The target is an ArsR/SmtB family transcription factor from Limosilactobacillus ingluviei.

Target sequence: MFAIKQSIDVIYKALGDNNRLKIIELLVAGERCVCELQPVVDCAPSTLSHHLKILEQVGVISSQKRGKWRYYHLCPTFVTEFLQANLALFLPKSEQANDGRGKPHGCTTKLSCC

Starting minibinder: GPSIIEKAIKSFEIHARLQGLDPEEQVKRLRKAKTLEELIEKLQYIYKNEKDYSKPTKLFILFLIALLKNQ

Predicted complex (target, then binder):
């Protein structure tokens, strides 16, 4: 679910907005509902909803309902994939793709990356 | 293999080089961290106080902090 769905350029554009960056900063500290985000993110409620929708569509955040409230969190797999994508050009292939145990899993796209 | 602290510092060193920053200048203070909590504090400090970081670098630091907090 949390694989990077977009090119890196699209991701940086989605994260280049100051309000969306503020949302991400808040979610680094833990999951939040809209009631916890709204007082800190300086924008109208409908604008906040729009920002959350953009971040969720790109795969940076996800949400779940708990009772009557919807909580948002950073997607851990997105975080690791983002960092790995930024480093992949310089990491030795034997640690990631060239591990013999991972080559048969190359036919199973996501497992081969492990 | 390398500890999570060593991996995190190496990853930022590589990122700094890709971004045209002096990688040794960027990581020398991070190498003084003895615990994961110290490293997180140092990363938070540079995130907050370094005015010249590009948005890609700020995002890299922010997501590195997020990764480390989930360890």

All structures here are computed, and every gain, loss or lack of change in binding is an estimate rather than a measurement.

## Round 1: A66→E

A66→E is predicted to be strongly deleterious. In the parent (the best design so far), A66 sits in the binder's fourth helix against target V79. The mutant cannot be placed reliably on the target, but a likely problem is forcing a longer, charged side chain onto a hydrophobic surface.

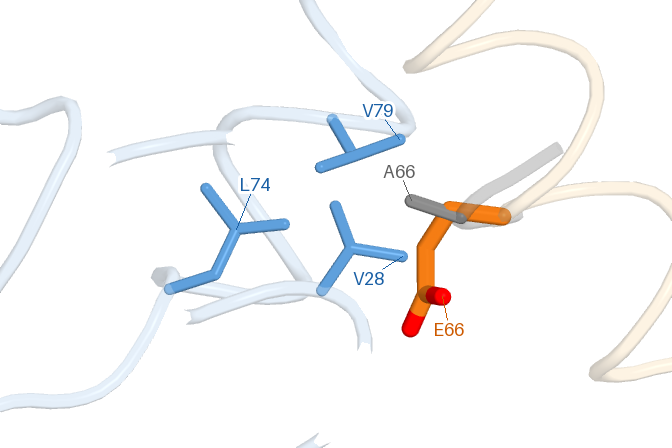
A66→E near target V28, L74 and V79, with the old side chain in gray, the new one in orange and target residues in blue. Here and below, any dashes link polar atoms that lie close in one sampled model; the text follows the consensus of the predictions, so the two can differ.

## Round 2: L59→Q

With L59→Q, the binder is predicted to bind much more weakly. L59, also in helix 4, rests on target Y12 and L15. Glutamine leaves the binding mode uncertain, probably because its polar amide is a poor substitute for leucine against these nonpolar surfaces.

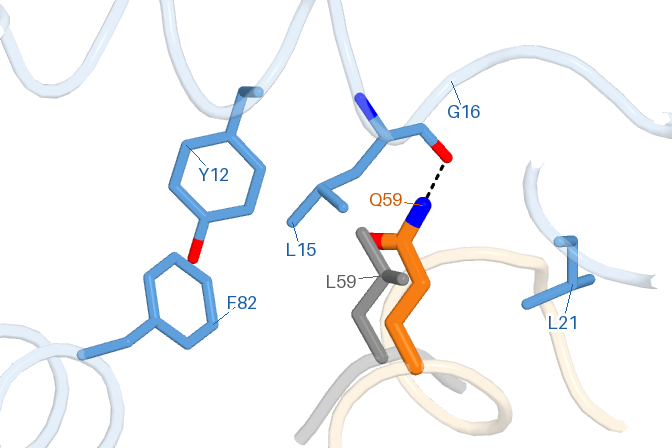
L59→Q with target Y12, L15, G16, L21 and F82.

## Round 3: F63→W

F63→W is predicted to weaken binding sharply. The parent's F63 reaches from helix 4 into a hydrophobic pocket lined by target L15, I24, V60, F78, V79, F82 and L83. No dependable complex emerges with tryptophan, which suggests the pocket cannot accommodate the larger ring system.

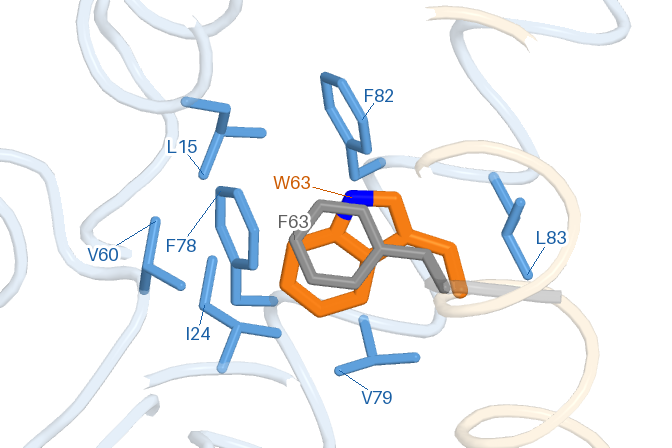
F63→W among target L15, I24, V60, F78, V79, F82 and L83.

## Round 4: I14→R/L18→I

The helix 1 pair I14→R/L18→I is predicted to be neutral, so the parent stays. Binder I14 touches target L87 and F90, while arginine keeps only L87, presumably through its aliphatic stem. Binder L18 also meets F90, whereas isoleucine just grazes target N86. Those F90 contacts appear dispensable here, unless the two mutations offset each other.

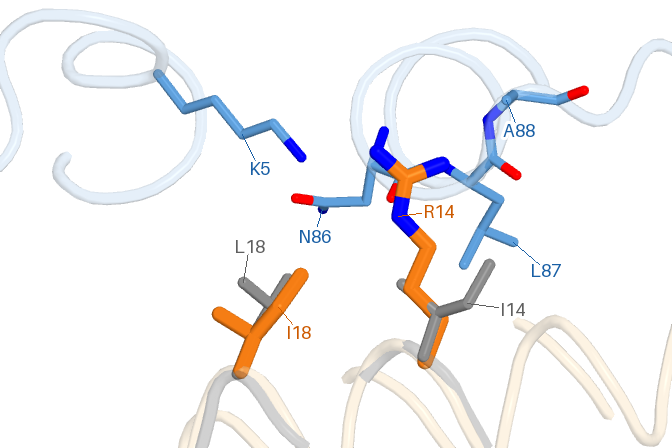
I14→R/L18→I near target N86, L87 and A88, with the old binder superimposed on the new pose.

## Round 5: L67→W

L67→W is predicted to be beneficial and becomes part of the parent. Near the end of helix 4, tryptophan lies against target T80 and L83, just as leucine did. Elsewhere, binder F60 loses target L87 and binder F63 loses L83. The contacts alone don't explain the gain, though the broad indole may cover this patch more fully.

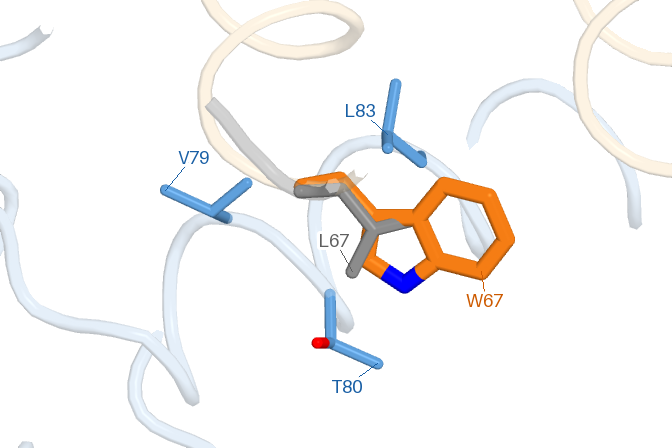
L67→W beside target V79, T80 and L83.

## Round 6: I65→R

Binding is predicted to weaken with I65→R. In helix 4, I65 leans on target V28, which arginine only brushes, and binder I14 also loses target L87. A compact hydrophobic side chain seems a better partner for the valine than a long, charged one.

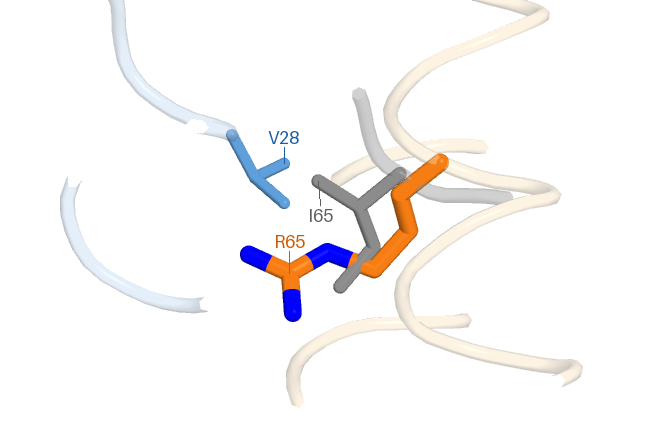
I65→R next to target V28.

## Round 7: L62→V

L62→V is predicted to be highly deleterious. The parent's L62 extends from helix 4 to target I24, E25 and V28, and the mutant has no trustworthy placement. Valine is also hydrophobic, but it is shorter and β-branched, so it may fall short of that surface and suit the helix less well.

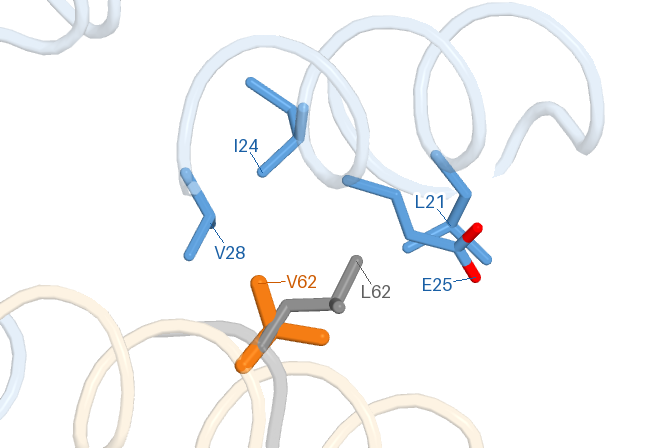
L62→V with target L21, I24, E25 and V28.

## Round 8: I14→V/P56→E

The I14→V/P56→E design is predicted to bind more tightly, and both mutations carry forward. At binder position 14, valine keeps target F90 and trades L87 for N86. At position 56, early in helix 4, glutamate touches target Y12 as proline did. Either the smaller residue in helix 1 or a less constrained helix 4 backbone could help, but their contributions can't be separated.

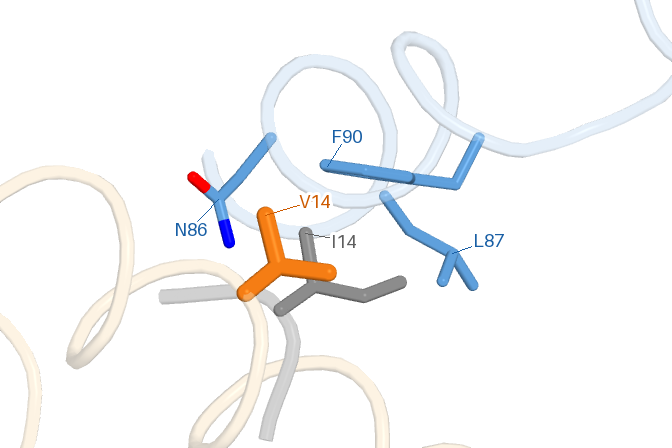
The I14→V half of the pair, with target N86, L87 and F90.

## Round 9: E56→V/A66→I

E56→V/A66→I is predicted to weaken binding substantially. Binder V56 adds target L15 to the Y12 contact, and I66 adds target V28 to V79. Binder S11, L18 and K55 gain interactions too, but L62 loses target I24, F63 loses V60 and I65 loses V28.

The added bulk may push helix 4 out of its seat. That would fit the result with A66→E, although neither mutation is isolated here.

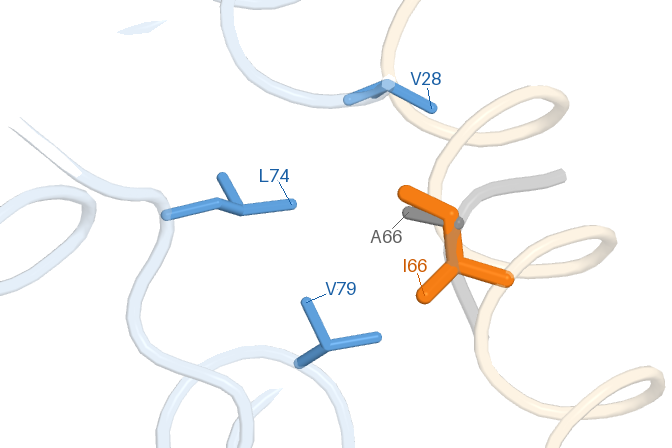
The A66→I half of the pair, with target V28, L74 and V79.

## Round 10: E56→L/K58→P

For E56→L/K58→P, the prediction is much weaker binding. Leucine keeps the contact with target Y12, but proline gives up the one binder K58 made with target L21, and binder L62 loses target I24. Proline is the likelier cause, since it removes a backbone hydrogen bond donor and can distort helix 4.

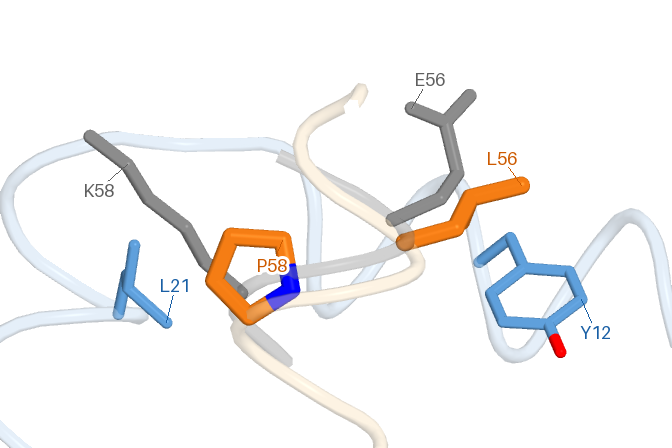
E56→L/K58→P with target Y12 and L21.

## Round 11: S11→N

S11→N is predicted to strengthen binding greatly, giving a new parent. In helix 1, S11 hydrogen bonds to target N86 through its backbone. Asparagine keeps that bond, adds side-chain hydrogen bonds to N86 and to the backbone of target L83, and nestles against L83 and L87. Binder L18 also picks up target L89.

The amide reaches farther than serine's hydroxyl and can both donate and accept hydrogen bonds, which plausibly lets it fasten helix 1 to the target.

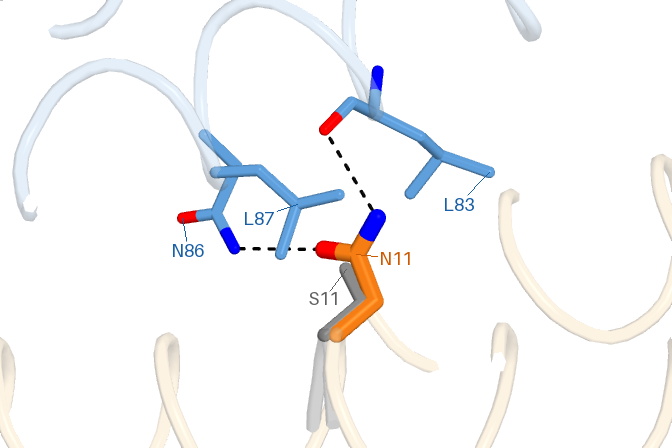
S11→N with target L83, N86 and L87.

## Round 12: K10→Y/L59→I

K10→Y/L59→I is predicted to be very deleterious. In helix 1, tyrosine firms up lysine's marginal contact with target L87. Binder I59 keeps target Y12 and L15 but loses L21 and I24, which leucine reaches in this parent. Binder N11 loses its backbone bond to target N86, V14 loses N86, and H15 loses its hydrogen bond to target Y12.

New hydrogen bonds from binder K55 to target G16 and N18, and an A66 contact with target V79, don't compensate. Leucine's shape may matter at 59, though Y10 could share the blame.

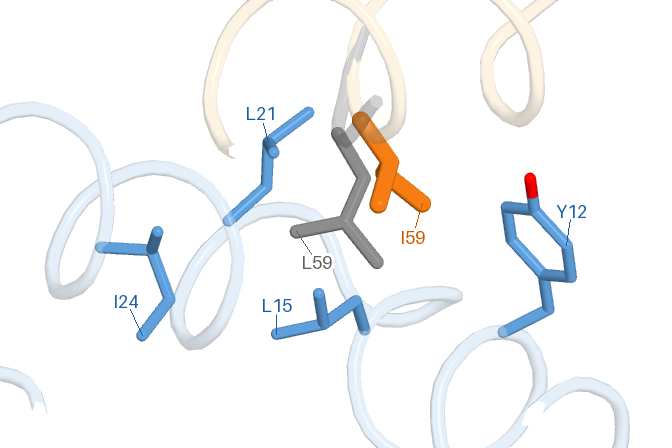
The L59→I half of the pair, with target Y12, L15, L21 and I24.

## Round 13: V14→N/L62→Y

With V14→N/L62→Y, binding is predicted to be far weaker. In the parent, V14 touches target N86, L87 and F90, and L62 touches target I24, E25 and V28. The mutant's position is too uncertain to read contacts from. Tyrosine may be too large where valine seemed too small, and asparagine removes nonpolar surface, so either could be responsible.

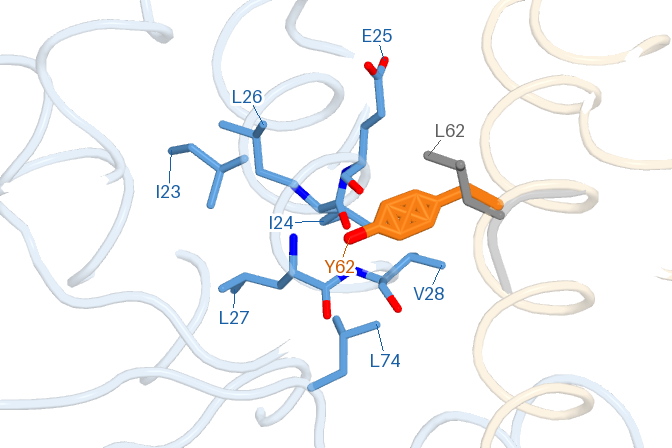
L62→Y near target I24, E25 and V28, with the variant superimposed on the parent's pose.

## Round 14: R17→D/F60→S

R17→D/F60→S is predicted to weaken binding markedly. In helix 1, R17 lies against target F90, and the short aspartate makes no lasting contact. In helix 4, F60 covers target L83 and N86, while serine only skims F82 and L83.

Binder N11 also loses its packing against target L83 and its hydrogen bonds to N86, although K55 gains a bond to target G16. The F60 ring may help support the N11 site, but R17→D confounds that reading.

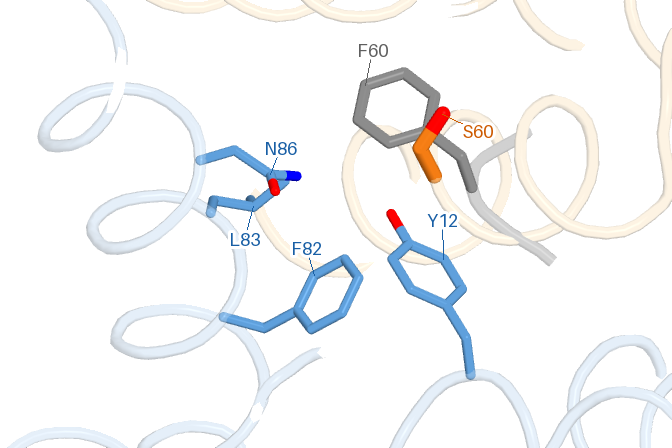
The F60→S half of the pair, with target Y12, F82, L83 and N86.

## Round 15: H15→F/Q44→E

The H15→F/Q44→E mutant is predicted to bind far more weakly. Binder H15, in helix 1, hydrogen bonds to target Y12. Phenylalanine cannot, and only grazes Y12 and N86. Position 44, in helix 3, has no consistent target contact with either residue.

Binder N11 and V14 lose interactions with target N86, while K55, F63 and A66 gain contacts elsewhere. Losing histidine's polar ring is the most direct explanation, though the new charge at 44 may contribute.

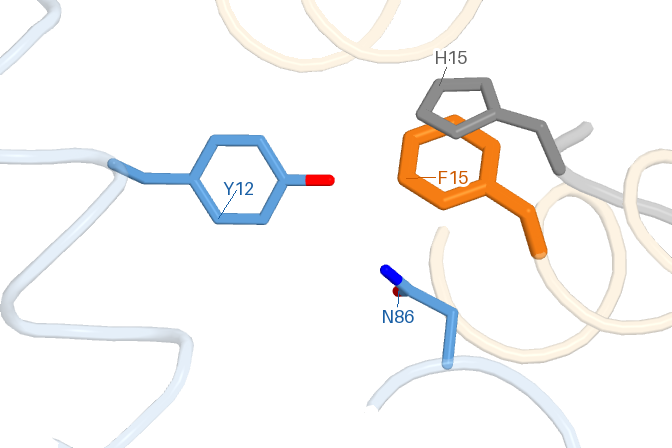
The H15→F half of the pair, with target Y12 and N86.

## Round 16: G1→S/K55→I

G1→S/K55→I is predicted to leave binding about the same and is not kept. The binder's N-terminal residue stays clear of the target, and isoleucine in helix 4 meets target G16 as lysine did. Binder K10 and F63 gain contacts while L59 and F60 lose some. The positive charge at 55 appears unnecessary.

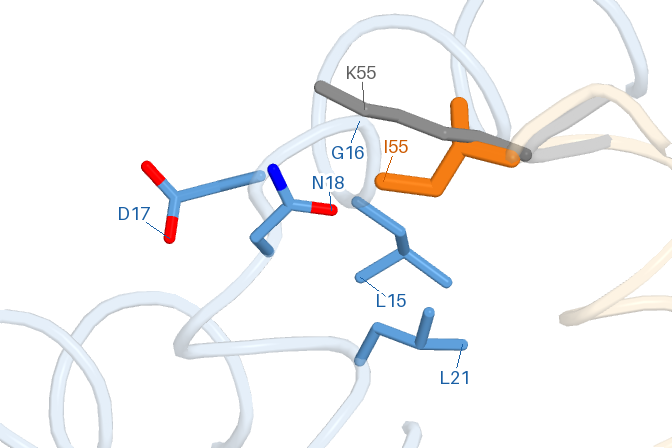
The K55→I half of the pair, with target L15, G16, D17, N18 and L21.

## Round 17: F60→M

F60→M is predicted to be severely deleterious. Where phenylalanine sits against target L83 and N86, methionine only brushes them and Y12. Binder N11 loses its backbone bond to target N86, V14 loses N86 and R17 loses target F90, even as K55 bonds to target G16 and N18.

This mutation stands alone, so position 60 itself matters. As with serine, helix 1 contacts suffer, suggesting that the rigid ring helps both helices sit correctly.

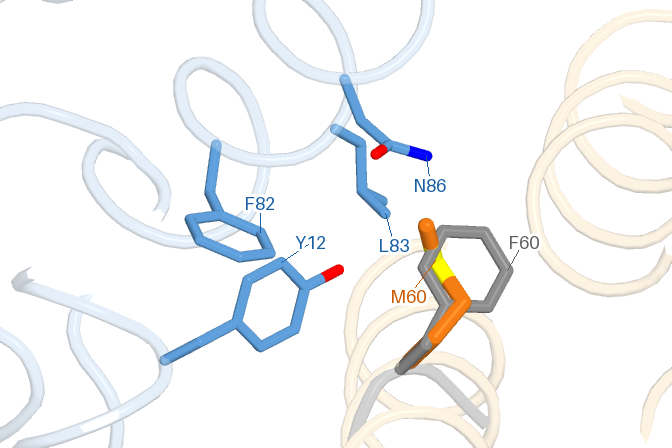
F60→M with target Y12, F82, L83 and N86.

## Round 18: E56→D

E56→D is predicted to be neutral, and the parent keeps glutamate. Aspartate preserves both the negative charge and the contact with target Y12, so the exact length of this acidic side chain seems unimportant.

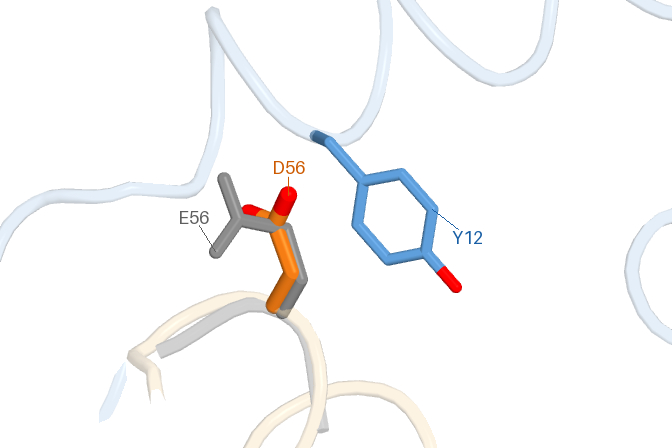
E56→D beside target Y12.

## The resulting design

The best design is the one from round 11, carrying S11→N/I14→V/P56→E/L67→W. It is predicted to bind much more tightly than the starting minibinder, with a confidently modelled interface.

Final sequence: GPSIIEKAIKNFEVHARLQGLDPEEQVKRLRKAKTLEELIEKLQYIYKNEKDYSKETKLFILFLIAWLKNQ

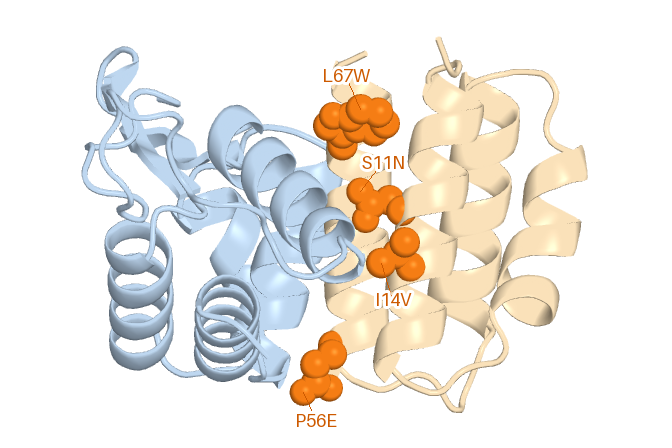
The final complex, with the target in pale blue, the binder in pale orange and side chains that differ from the start as orange spheres.

## What this target wants

The predictions favor a closely fitted hydrophobic face on binder helix 4. That means phenylalanine at 63 for the pocket around target L15, V60, F78, V79 and F82, leucines at 59 and 62 for the stretch from target Y12 to V28, and phenylalanine at 60 over target L83 and N86. Position 65 prefers isoleucine to arginine, 66 seems best kept small, and 67 has room for tryptophan against target T80 and L83.

On binder helix 1, they favor well-placed polar groups: asparagine at 11 for target N86 and the L83 backbone, and probably histidine at 15 for target Y12. Valine suits 14, while 55 appears tolerant and 56 accepts either acidic residue.

They disfavor polar or charged replacements on the hydrophobic face, probably proline at 58, and even conservative changes of shape at 60, 62 and 63. Extra contacts around the edge, such as hydrogen bonds from binder K55, are not predicted to make up for disturbing the core or the N11 site.